Designing a minibinder against a Chthonomonas outer membrane lipoprotein-sorting protein

Target sequence: MQKSFQKWLIGGLAASGLVLCISSRAQTATQILNRVIQRYTALHSYEASYLMTEQVGQMGQLQLKMTLKSIPKERKVYVVTEPTGSGTGQLAMGAAFAQTESVSDGKDVYIYYKALNSYMKRSLQDTTTQFGGLGQFAGGIVDINQLKKLGAKLKLLPSSSFAGHPTYVILMTLHAPQPGVPPVSTKIYIDKATYKVLGSVSLVQAQGLAVTTTMKLLSEKLNPDLPESIFHFTPPPGAKEVQGMPGMTTVGPPQIGAPPQNTKP

Starting binder: MNLFEIFFEMIRIQDETKDKDKVIEFLDKNKEKFEEEAYEYIKKRLEEAKTDKETMALLFIFLAENMISQGLPADGGFFRILLKL

Computed backbone of the complex, before any changes:
């Protein structure tokens, strides 16, 4: 039985020898990103921690550690941010106040500010954005075709090292359809071995202010056992619900081409 | 002066003076740059603050909320899409 099986296998390999000479093509940015999306959308649950560094113009730099727990298909997310004690300029003064807890129960998002013992509530009902590793780094690239309809451009840059790993580097540029809106530029660093996102560097400019955000994956756990209770926000004792800052405008009317403003009370 | 520059200056005034009344005075001088409801909200929140730490925390939260409303990331872009609501 084994000898007849090997005889068939040897014959099959000889017949497919011409097929094995087919040259392979390098992967496109879209193909690589689809493999990333498949890695994350197959998960039931996800846990990760990140080091975030945010440079805000000449205000300086703020560094935060973010801890994420999610059930991406249910849009359930639990995020804690806390300062690392690193930072420069005026933003370093904000580090002590940057402790936040954000909770999505799949319907509403609660954002808790520890320094003020206050929280805000927002609805998720109208969003198609999934939470999780990819959504965090790519601003919600759950559907590449939808992002391309919104004007996203993908470019595969030369490979490089990130955090000691060989990576694919994808430049995503999102240009709003309105005139005068500057593009959002994001480099996504994807581990060649696993297709996990190791980090990103984003640049956004508005009103003469440039913000660079660097995200680095510190750790991750695939399909962890997560208690459902963590996705239920319980206000701490004495916490006040606030509505957030009502309908802000820039100097003058909203510019043609600016991203839509949420002006509802 | 745009709203980012106004919030940056309020942070500088609080840091240099530790005097929220001077922060509120600067806010009042720039009242026309705000929608009336936003101005009243900011002023009320600043008046209610009892410590320099609370005043500074409010100013950074106002800056972050303004950054998010303008499409700038304030926490690594994680909640940027959520706040489009």
């Amino acid at each position: 039985m084994q000898k007849s099986f090997q005889k068939w296998l040897i014959g099959g390999l000889a017949a497919s020898g011409l097929v094995l000479c087919i040259s392979s093509r390098a992967q496109t940015a879209t193909q690589i990103l689809n493999r990333v999306i498949q890695r994350y959308t197959a998960l039931h649950s996800y846990e990760a921690s990140y080091l975030m560094t945010e440079q805000v113009g000449q205000m300086g730099q703020l560094q935060l550690k973010m801890t994420l727990k999610s059930i991406p298909k249910e849009r359930k997310v639990y995020v804690v941010t806390e300062p690392t004690g690193s930072g420069t300029g005026q933003l370093a003064m904000g580090a002590a106040f940057a402790q936040t807890e954000s909770v999505s129960d799949g319907k509403d998002v609660y954002i808790y500010y520890k320094a003020l013992n206050s929280y805000m509530k927002r609805s998720l009902q109208d969003t198609t954005t999934q939470f999780g590793g990819l959504g965090q780094f790519a601003g919600g690239i759950v559907d590449i075709n939808q992002l391309k309809k919104l004007g996203a451009k993908l470019k595969l840059l030369p490979s490089s090292s990130f955090a000691g790993h060989p990576t694919y580097v994808i430049l995503m540029t999102l240009h709003a359809p309105q005139p005068g809106v500057p593009p959002v530029s994001t480099k996504i660093y994807i581990d060649k071995a696993t297709y996990k996102v190791l980090g990103s560097v984003s640049l956004v400019q508005a009103q003469g202010l440039a913000v660079t955000t660097t995200m680095k994956l510190l750790s991750e756990k695939l399909n962890p056992d997560l208690p459902e209770s963590i996705f239920h926000f319980t206000p701490p004792p004495g916490a006040k619900e606030v509505q957030g800052m009502p309908g802000m405008t820039t100097v003058g009317p909203p510019q043609i081409g600016a991203p839509p403003q949420n002006t509802k009370p | 002066m745009n709203l980012f520059e106004i919030f940056f200056e309020m942070i500088r005034i609080q840091d240099e003076t530790k005097d929220k009344d001077k922060v509120i005075e600067f806010l009042d001088k720039n009242k026309e740059k705000f929608e009336e409801e936003a101005y009243e909200y900011i002023k009320k929140r600043l008046e209610e603050a009892k410590t320099d730490k609370e005043t500074m925390a409010l100013l950074f939260i106002f800056l972050a909320e303004n950054m998010i409303s303008q499409g700038l990331p304030a926490d690594g872009g994680f909640f940027r899409i959520l706040l489009k609501l």

Every structure and binding outcome here comes from computational prediction, and none has been measured.

1. Consider Phe60 to Tyr, which is predicted to worsen binding relative to the starting binder, our initial reference. In the binder's fourth helix, Phe60 lies against target Leu91, Met93 and Gly94. Tyrosine trades Leu91 for Phe97 and hydrogen-bonds to the backbone of target Gln90, while binder Phe8 loses target Leu209. The new bond probably does not repay the cost of fitting a hydroxyl into this largely nonpolar patch. The reference stays.

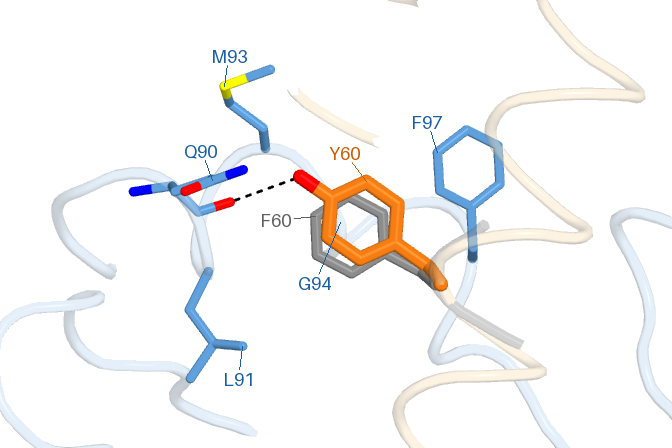
Phe60 to Tyr near target Gln90, Leu91, Met93, Gly94 and Phe97, with the old side chain gray, the new one orange and target residues blue. Here and below, any dashes link polar atoms that lie close in one sampled model; the text follows the consensus of the predictions, so the two can differ.

2. For Asn66 to His, the predicted affinity is improved. Asparagine, also in the fourth helix, rests against target Met248, whereas histidine only grazes Met245 in the same target loop. The binder settles into a different position, but the contacts do not explain the gain. This design becomes the reference.

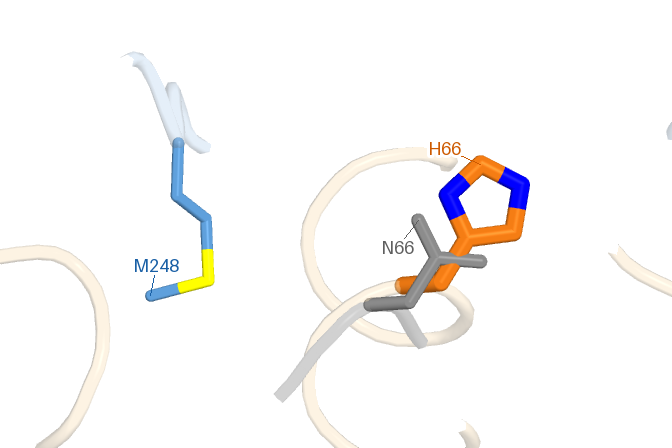
Asn66 to His beside target Met248.

3. Judged against the reference, Leu83 to Glu confers little change in predicted binding. Leu83, in the binder's C-terminal loop, has no lasting partner, and glutamate merely brushes target Arg122 and Thr249. An opposite charge nearby evidently need not make a useful salt bridge. The replacement is not kept.

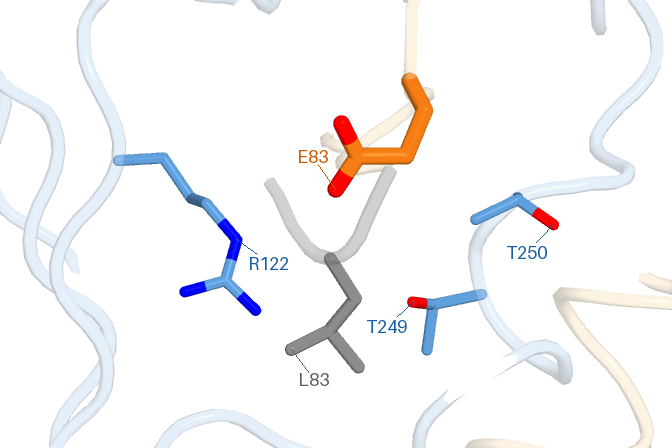
Leu83 to Glu near target Arg122, Thr249 and Thr250, with the old binder superimposed on the new pose.

4. Phe8 to Val may render the binder less potent than the reference, according to the prediction. From the first helix, the phenyl ring reaches target Met59 and Leu209. Valine keeps Met59 and meets Gln90 but loses Leu209, and binder Phe60 parts from target Met93. Valine is probably too short to bridge the two hydrophobic side chains, and Phe8 stays.

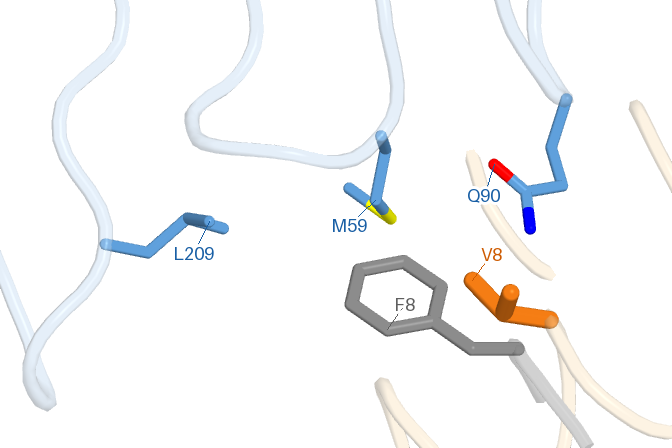
Phe8 to Val among target Met59, Gln90 and Leu209.

5. Consider Leu72 to Tyr, which is expected to weaken binding. This binder loop residue nestles against Val204, Gln205, Ala206, Leu209 and Val211 on the target's strands. Tyrosine hydrogen-bonds to the Ala206 backbone but gives up Gln205 and Val211. Binder Met56, Phe60 and Met67 also lose partners, although other contacts form. The site appears to fit a branched aliphatic chain better than a long, flat ring, and we keep leucine.

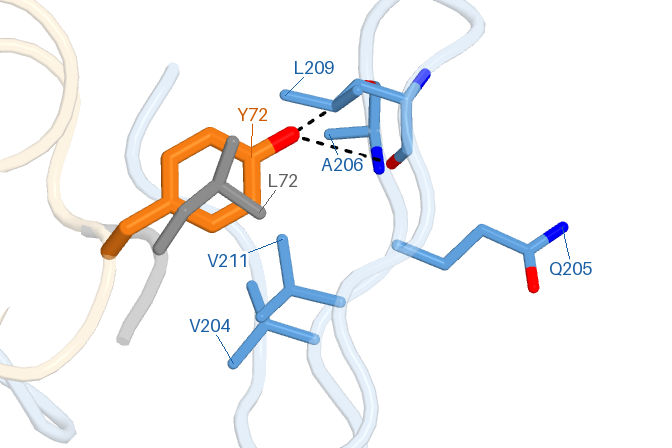
Leu72 to Tyr against target Val204, Gln205, Ala206, Leu209 and Val211.

6. With Phe78 to Tyr and Leu85 to Phe together, computed affinity is essentially unaltered. Both lie in the C-terminal loop. Residue 78 moves from target Met66 to Gly132, Gly133, Thr213 and Met215, and the previously unengaged residue 85 finds target Thr129. Binder Phe79 takes over Met66, so the loop may simply be exchanging one arrangement for a comparable one. Neither replacement is kept.

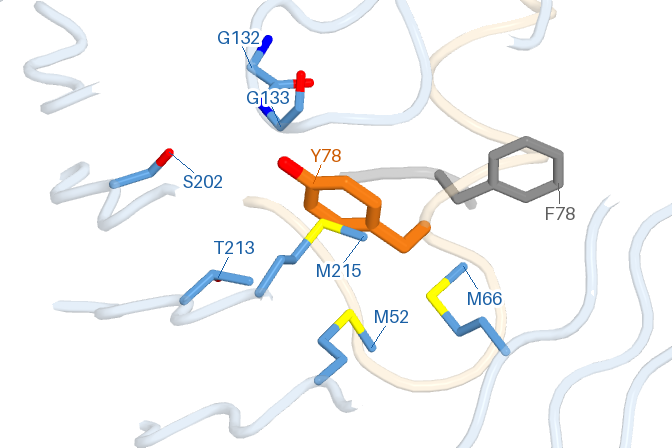
Phe78 to Tyr with target Met66, Gly132, Gly133, Thr213 and Met215.

7. Judged against the reference, Phe60 to Gln confers greatly diminished predicted binding. Of the ring's target partners, Leu91, Met93 and Gly94, glutamine retains only Gly94. Binder Met67 also loses target Val56, and binder Leu72 loses target Gln205 and Leu209. Taken with design 1, this suggests that the position needs a broad, wholly nonpolar face, which may help seat other parts of the binder. Phe60 stays.

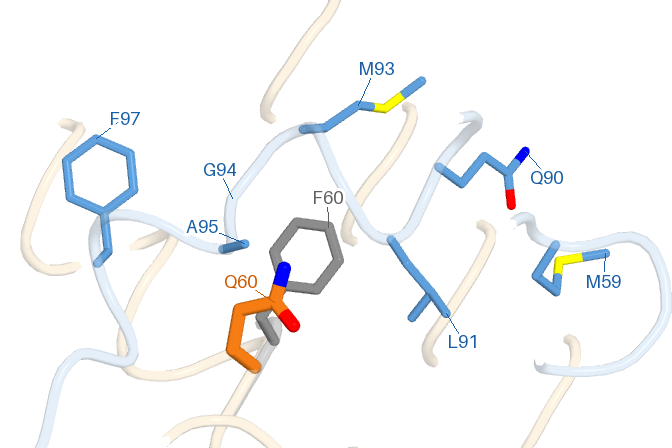
Phe60 to Gln near target Leu91, Met93, Gly94 and Phe97.

8. Phe62 to Arg may make the binder less potent, as modelled. Both side chains touch target Met245 from the fourth helix. With arginine, however, binder Tyr41 loses target Gly244, and binder Glu54 and Leu58 lose target Leu116. A charged group is plausibly a poorer neighbour for methionine than an aromatic ring, even when the contact survives. The reference stands.

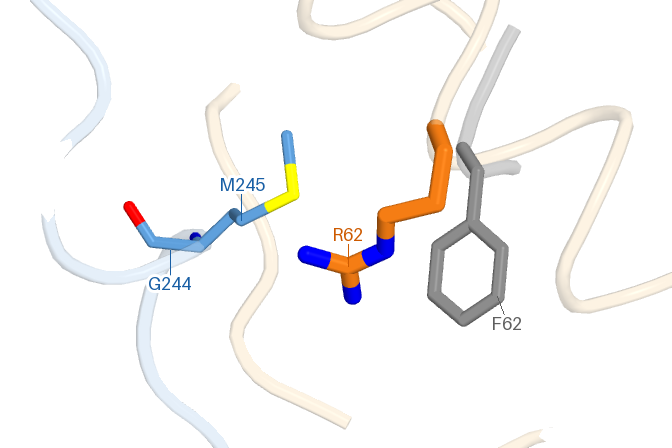
Phe62 to Arg beside target Gly244 and Met245.

9. Consider Asp75 to Met, which is predicted to leave binding about the same. The binder's loop aspartate touches target Met52. Methionine instead reaches target Leu62, and its backbone hydrogen-bonds to target Glu54. These gains may be offset elsewhere, since binder Phe62 loses target Met245 and binder Gln70 loses its hydrogen bond to target Gln207. Asp75 is retained.

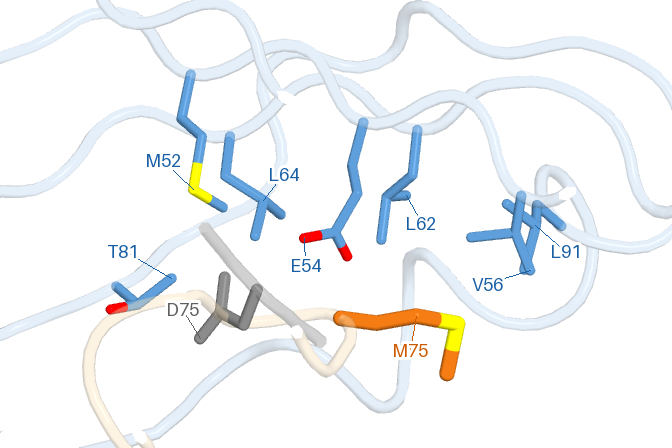
Asp75 to Met near target Met52, Glu54 and Leu62.

10. For Ile81 to Tyr with Lys84 to Gly, the expected affinity is practically unchanged. In the C-terminal loop, residue 81 switches from target Gln130 to Pro253, while residue 84 leaves target Gln261 and only skims Gly140 and Val142. Such distant changes of partner suggest a loop with no settled site. Neither replacement is carried forward.

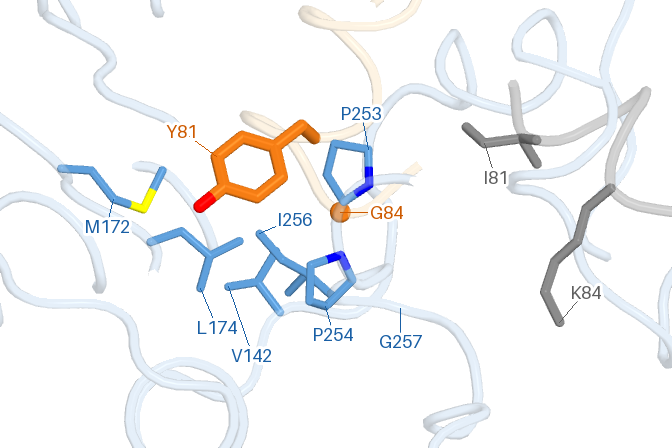
Ile81 to Tyr and Lys84 to Gly with target Val142 and Pro253, the old binder overlaid on the new pose.

11. Judged against the reference, Lys53 to Tyr with Ile61 to Phe confers improved predicted binding. Both sit in the fourth helix. Tyr53 keeps lysine's contact with target Phe97 and adds Ala115, while Phe61 keeps isoleucine's contacts with target Tyr113 and Leu116 and adds Met120. Binder Tyr41 also gains a hydrogen bond to the backbone of target Gln243, although binder Glu54 and Phe60 lose target Leu116 and Leu91, respectively. The rings probably cover this hydrophobic surface more fully, but we cannot apportion the credit between them. This design becomes the reference.

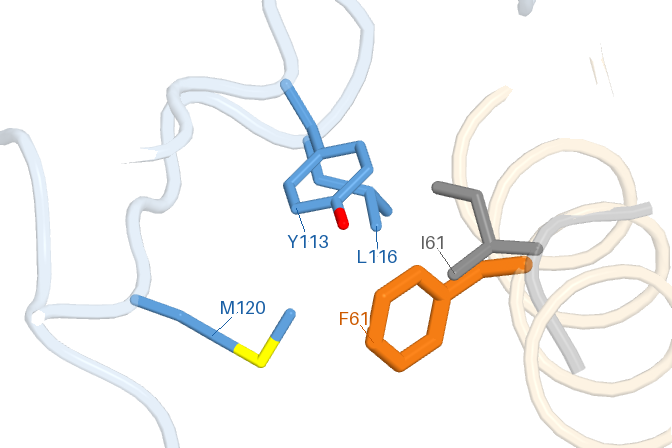
Ile61 to Phe against target Tyr113, Leu116 and Met120.

12. Glu35 to Pro may leave the binder about as potent as the reference, by prediction. Glutamate, in the loop before the third helix, lightly touches target Met248 and Thr249. Proline sits more closely against Gly247 and Met248, and binder Ser69 forms a backbone hydrogen bond with target Val251, but binder Met56 loses target Met93. The changes seem to balance, and proline is not adopted.

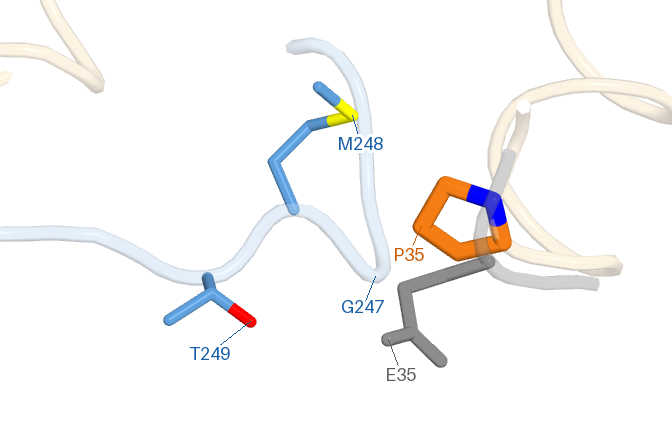
Glu35 to Pro beside target Gly247, Met248 and Thr249.

13. Consider Ile81 to Val, which has little effect on computed binding. The shorter side chain loses target Val184 and makes only glancing contact with Phe131. As in design 10, this loop position appears to contribute little. The reference is unchanged.

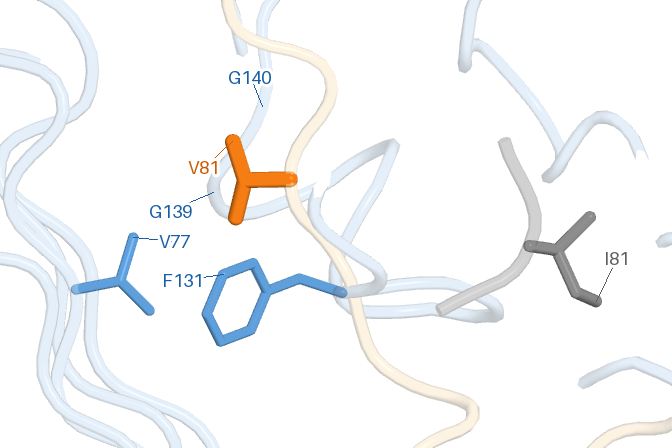
Ile81 to Val near target Phe131, with the old binder superimposed on the new pose.

14. With Ala74 to Ser and Lys84 to Leu, predicted affinity stays about level. Both are loop residues. Serine, like alanine, just reaches target Glu54, while leucine gives up target Thr128 for faint contacts with Gly135, Phe137 and Ala138. Added hydrophobicity presumably brings little unless it is buried. We keep neither replacement.

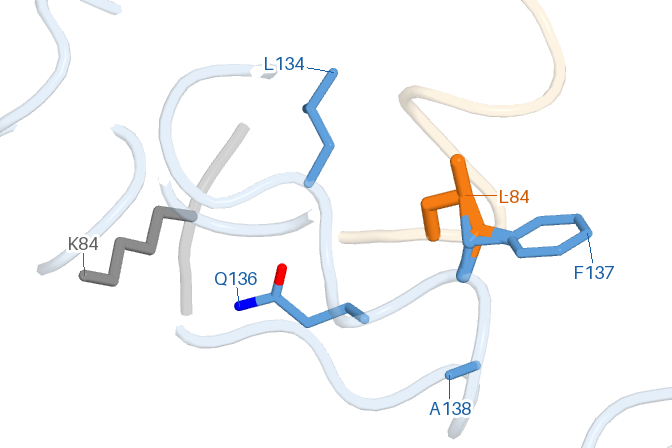
Lys84 to Leu near target Phe137 and Ala138, with the old binder overlaid on the new pose.

15. Judged against the reference, Lys84 to Arg confers no appreciable change in modelled binding. The charge is preserved, yet the side chain moves from target Thr128 to Pro253. Designs with glycine, leucine or arginine here all match their references, suggesting that the position has no strong preference. Lysine stays.

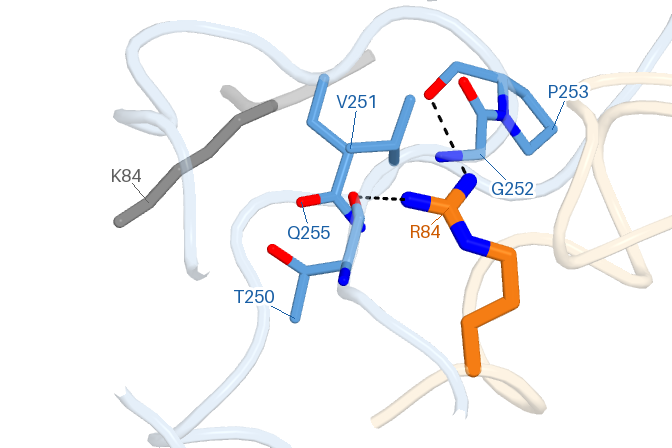
Lys84 to Arg near target Pro253, with the old binder superimposed on the new pose.

16. Phe61 to Tyr with Leu83 to Phe may render the binder less potent, the model predicts. In the fourth helix, Tyr61 keeps target Tyr113 and Leu116 but loses Met120. In the loop, residue 83 exchanges a faint contact with target Gln136 for Val77 and Leu124. Binder Tyr41 loses target Gln243, hydrogen bond included, and Gly244. A hydroxyl in a hydrophobic site is a plausible cause, though the pairing prevents us from assigning blame. The reference stands.

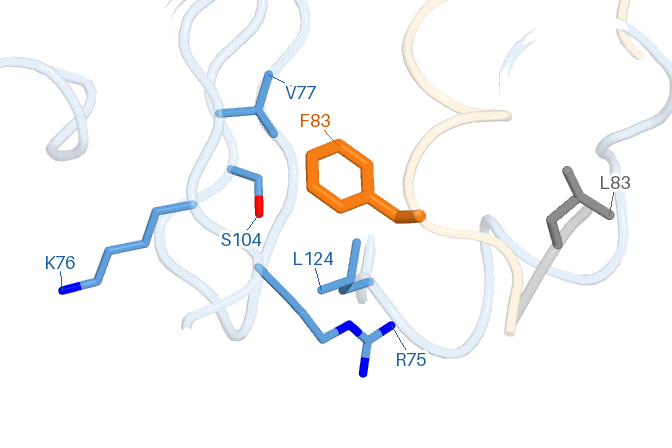
Leu83 to Phe near target Val77 and Leu124, with the old binder overlaid on the new pose.

17. Consider Glu36 to Lys with Phe79 to Tyr, which is expected to leave binding much as it is. Residue 36, in the third helix, has no persistent target contact with either charge. Loop residue 79 trades a slight contact with target Met215 for Gln130 and Gly133. Both positions seem peripheral, and neither replacement is kept.

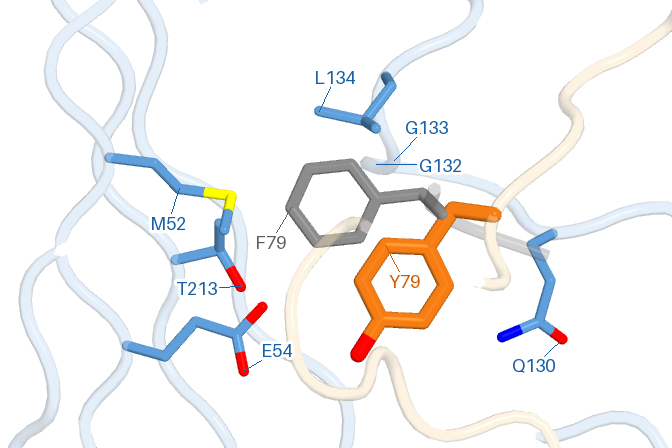
Phe79 to Tyr near target Gln130 and Gly133.

The best design overall is design 11, carrying Asn66 to His, Lys53 to Tyr and Ile61 to Phe. Its interface is modelled with confidence, and it is predicted to bind far better than the starting binder.

Final binder: MNLFEIFFEMIRIQDETKDKDKVIEFLDKNKEKFEEEAYEYIKKRLEEAKTDYETMALLFFFLAEHMISQGLPADGGFFRILLKL

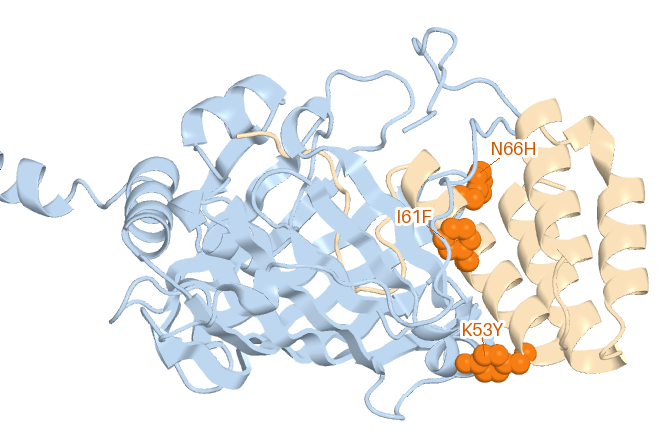
The final complex, with the target pale blue, the binder pale orange and side chains that differ from the start as orange spheres.

For this target, the predictions favor a largely hydrophobic interface centred on the binder's fourth helix. They favor phenylalanine at position 60 against target Met93, Gly94 and Phe97, and the pair Tyr53 and Phe61 across target Phe97, Tyr113, Ala115, Leu116 and Met120. Binder Phe62 covers target Met245, in a loop whose backbone hydrogen-bonds to binder Tyr41 and Glu65. On the target's strands, position 8 calls for a large hydrophobic side chain spanning Met59 and Leu209, and position 72 for leucine against Val204 and Val211. Histidine is preferred to asparagine at position 66, for reasons that remain unclear.

The predictions argue against shrinking Phe8, placing polar or charged groups at positions 60 and 62, and putting tyrosine at 72 or, less certainly, at 61. An extra hydrogen bond does not appear to compensate for a poorer hydrophobic fit. Replacements from position 74 to the C-terminus often find new partners, but none of those tried brings a clear predicted gain.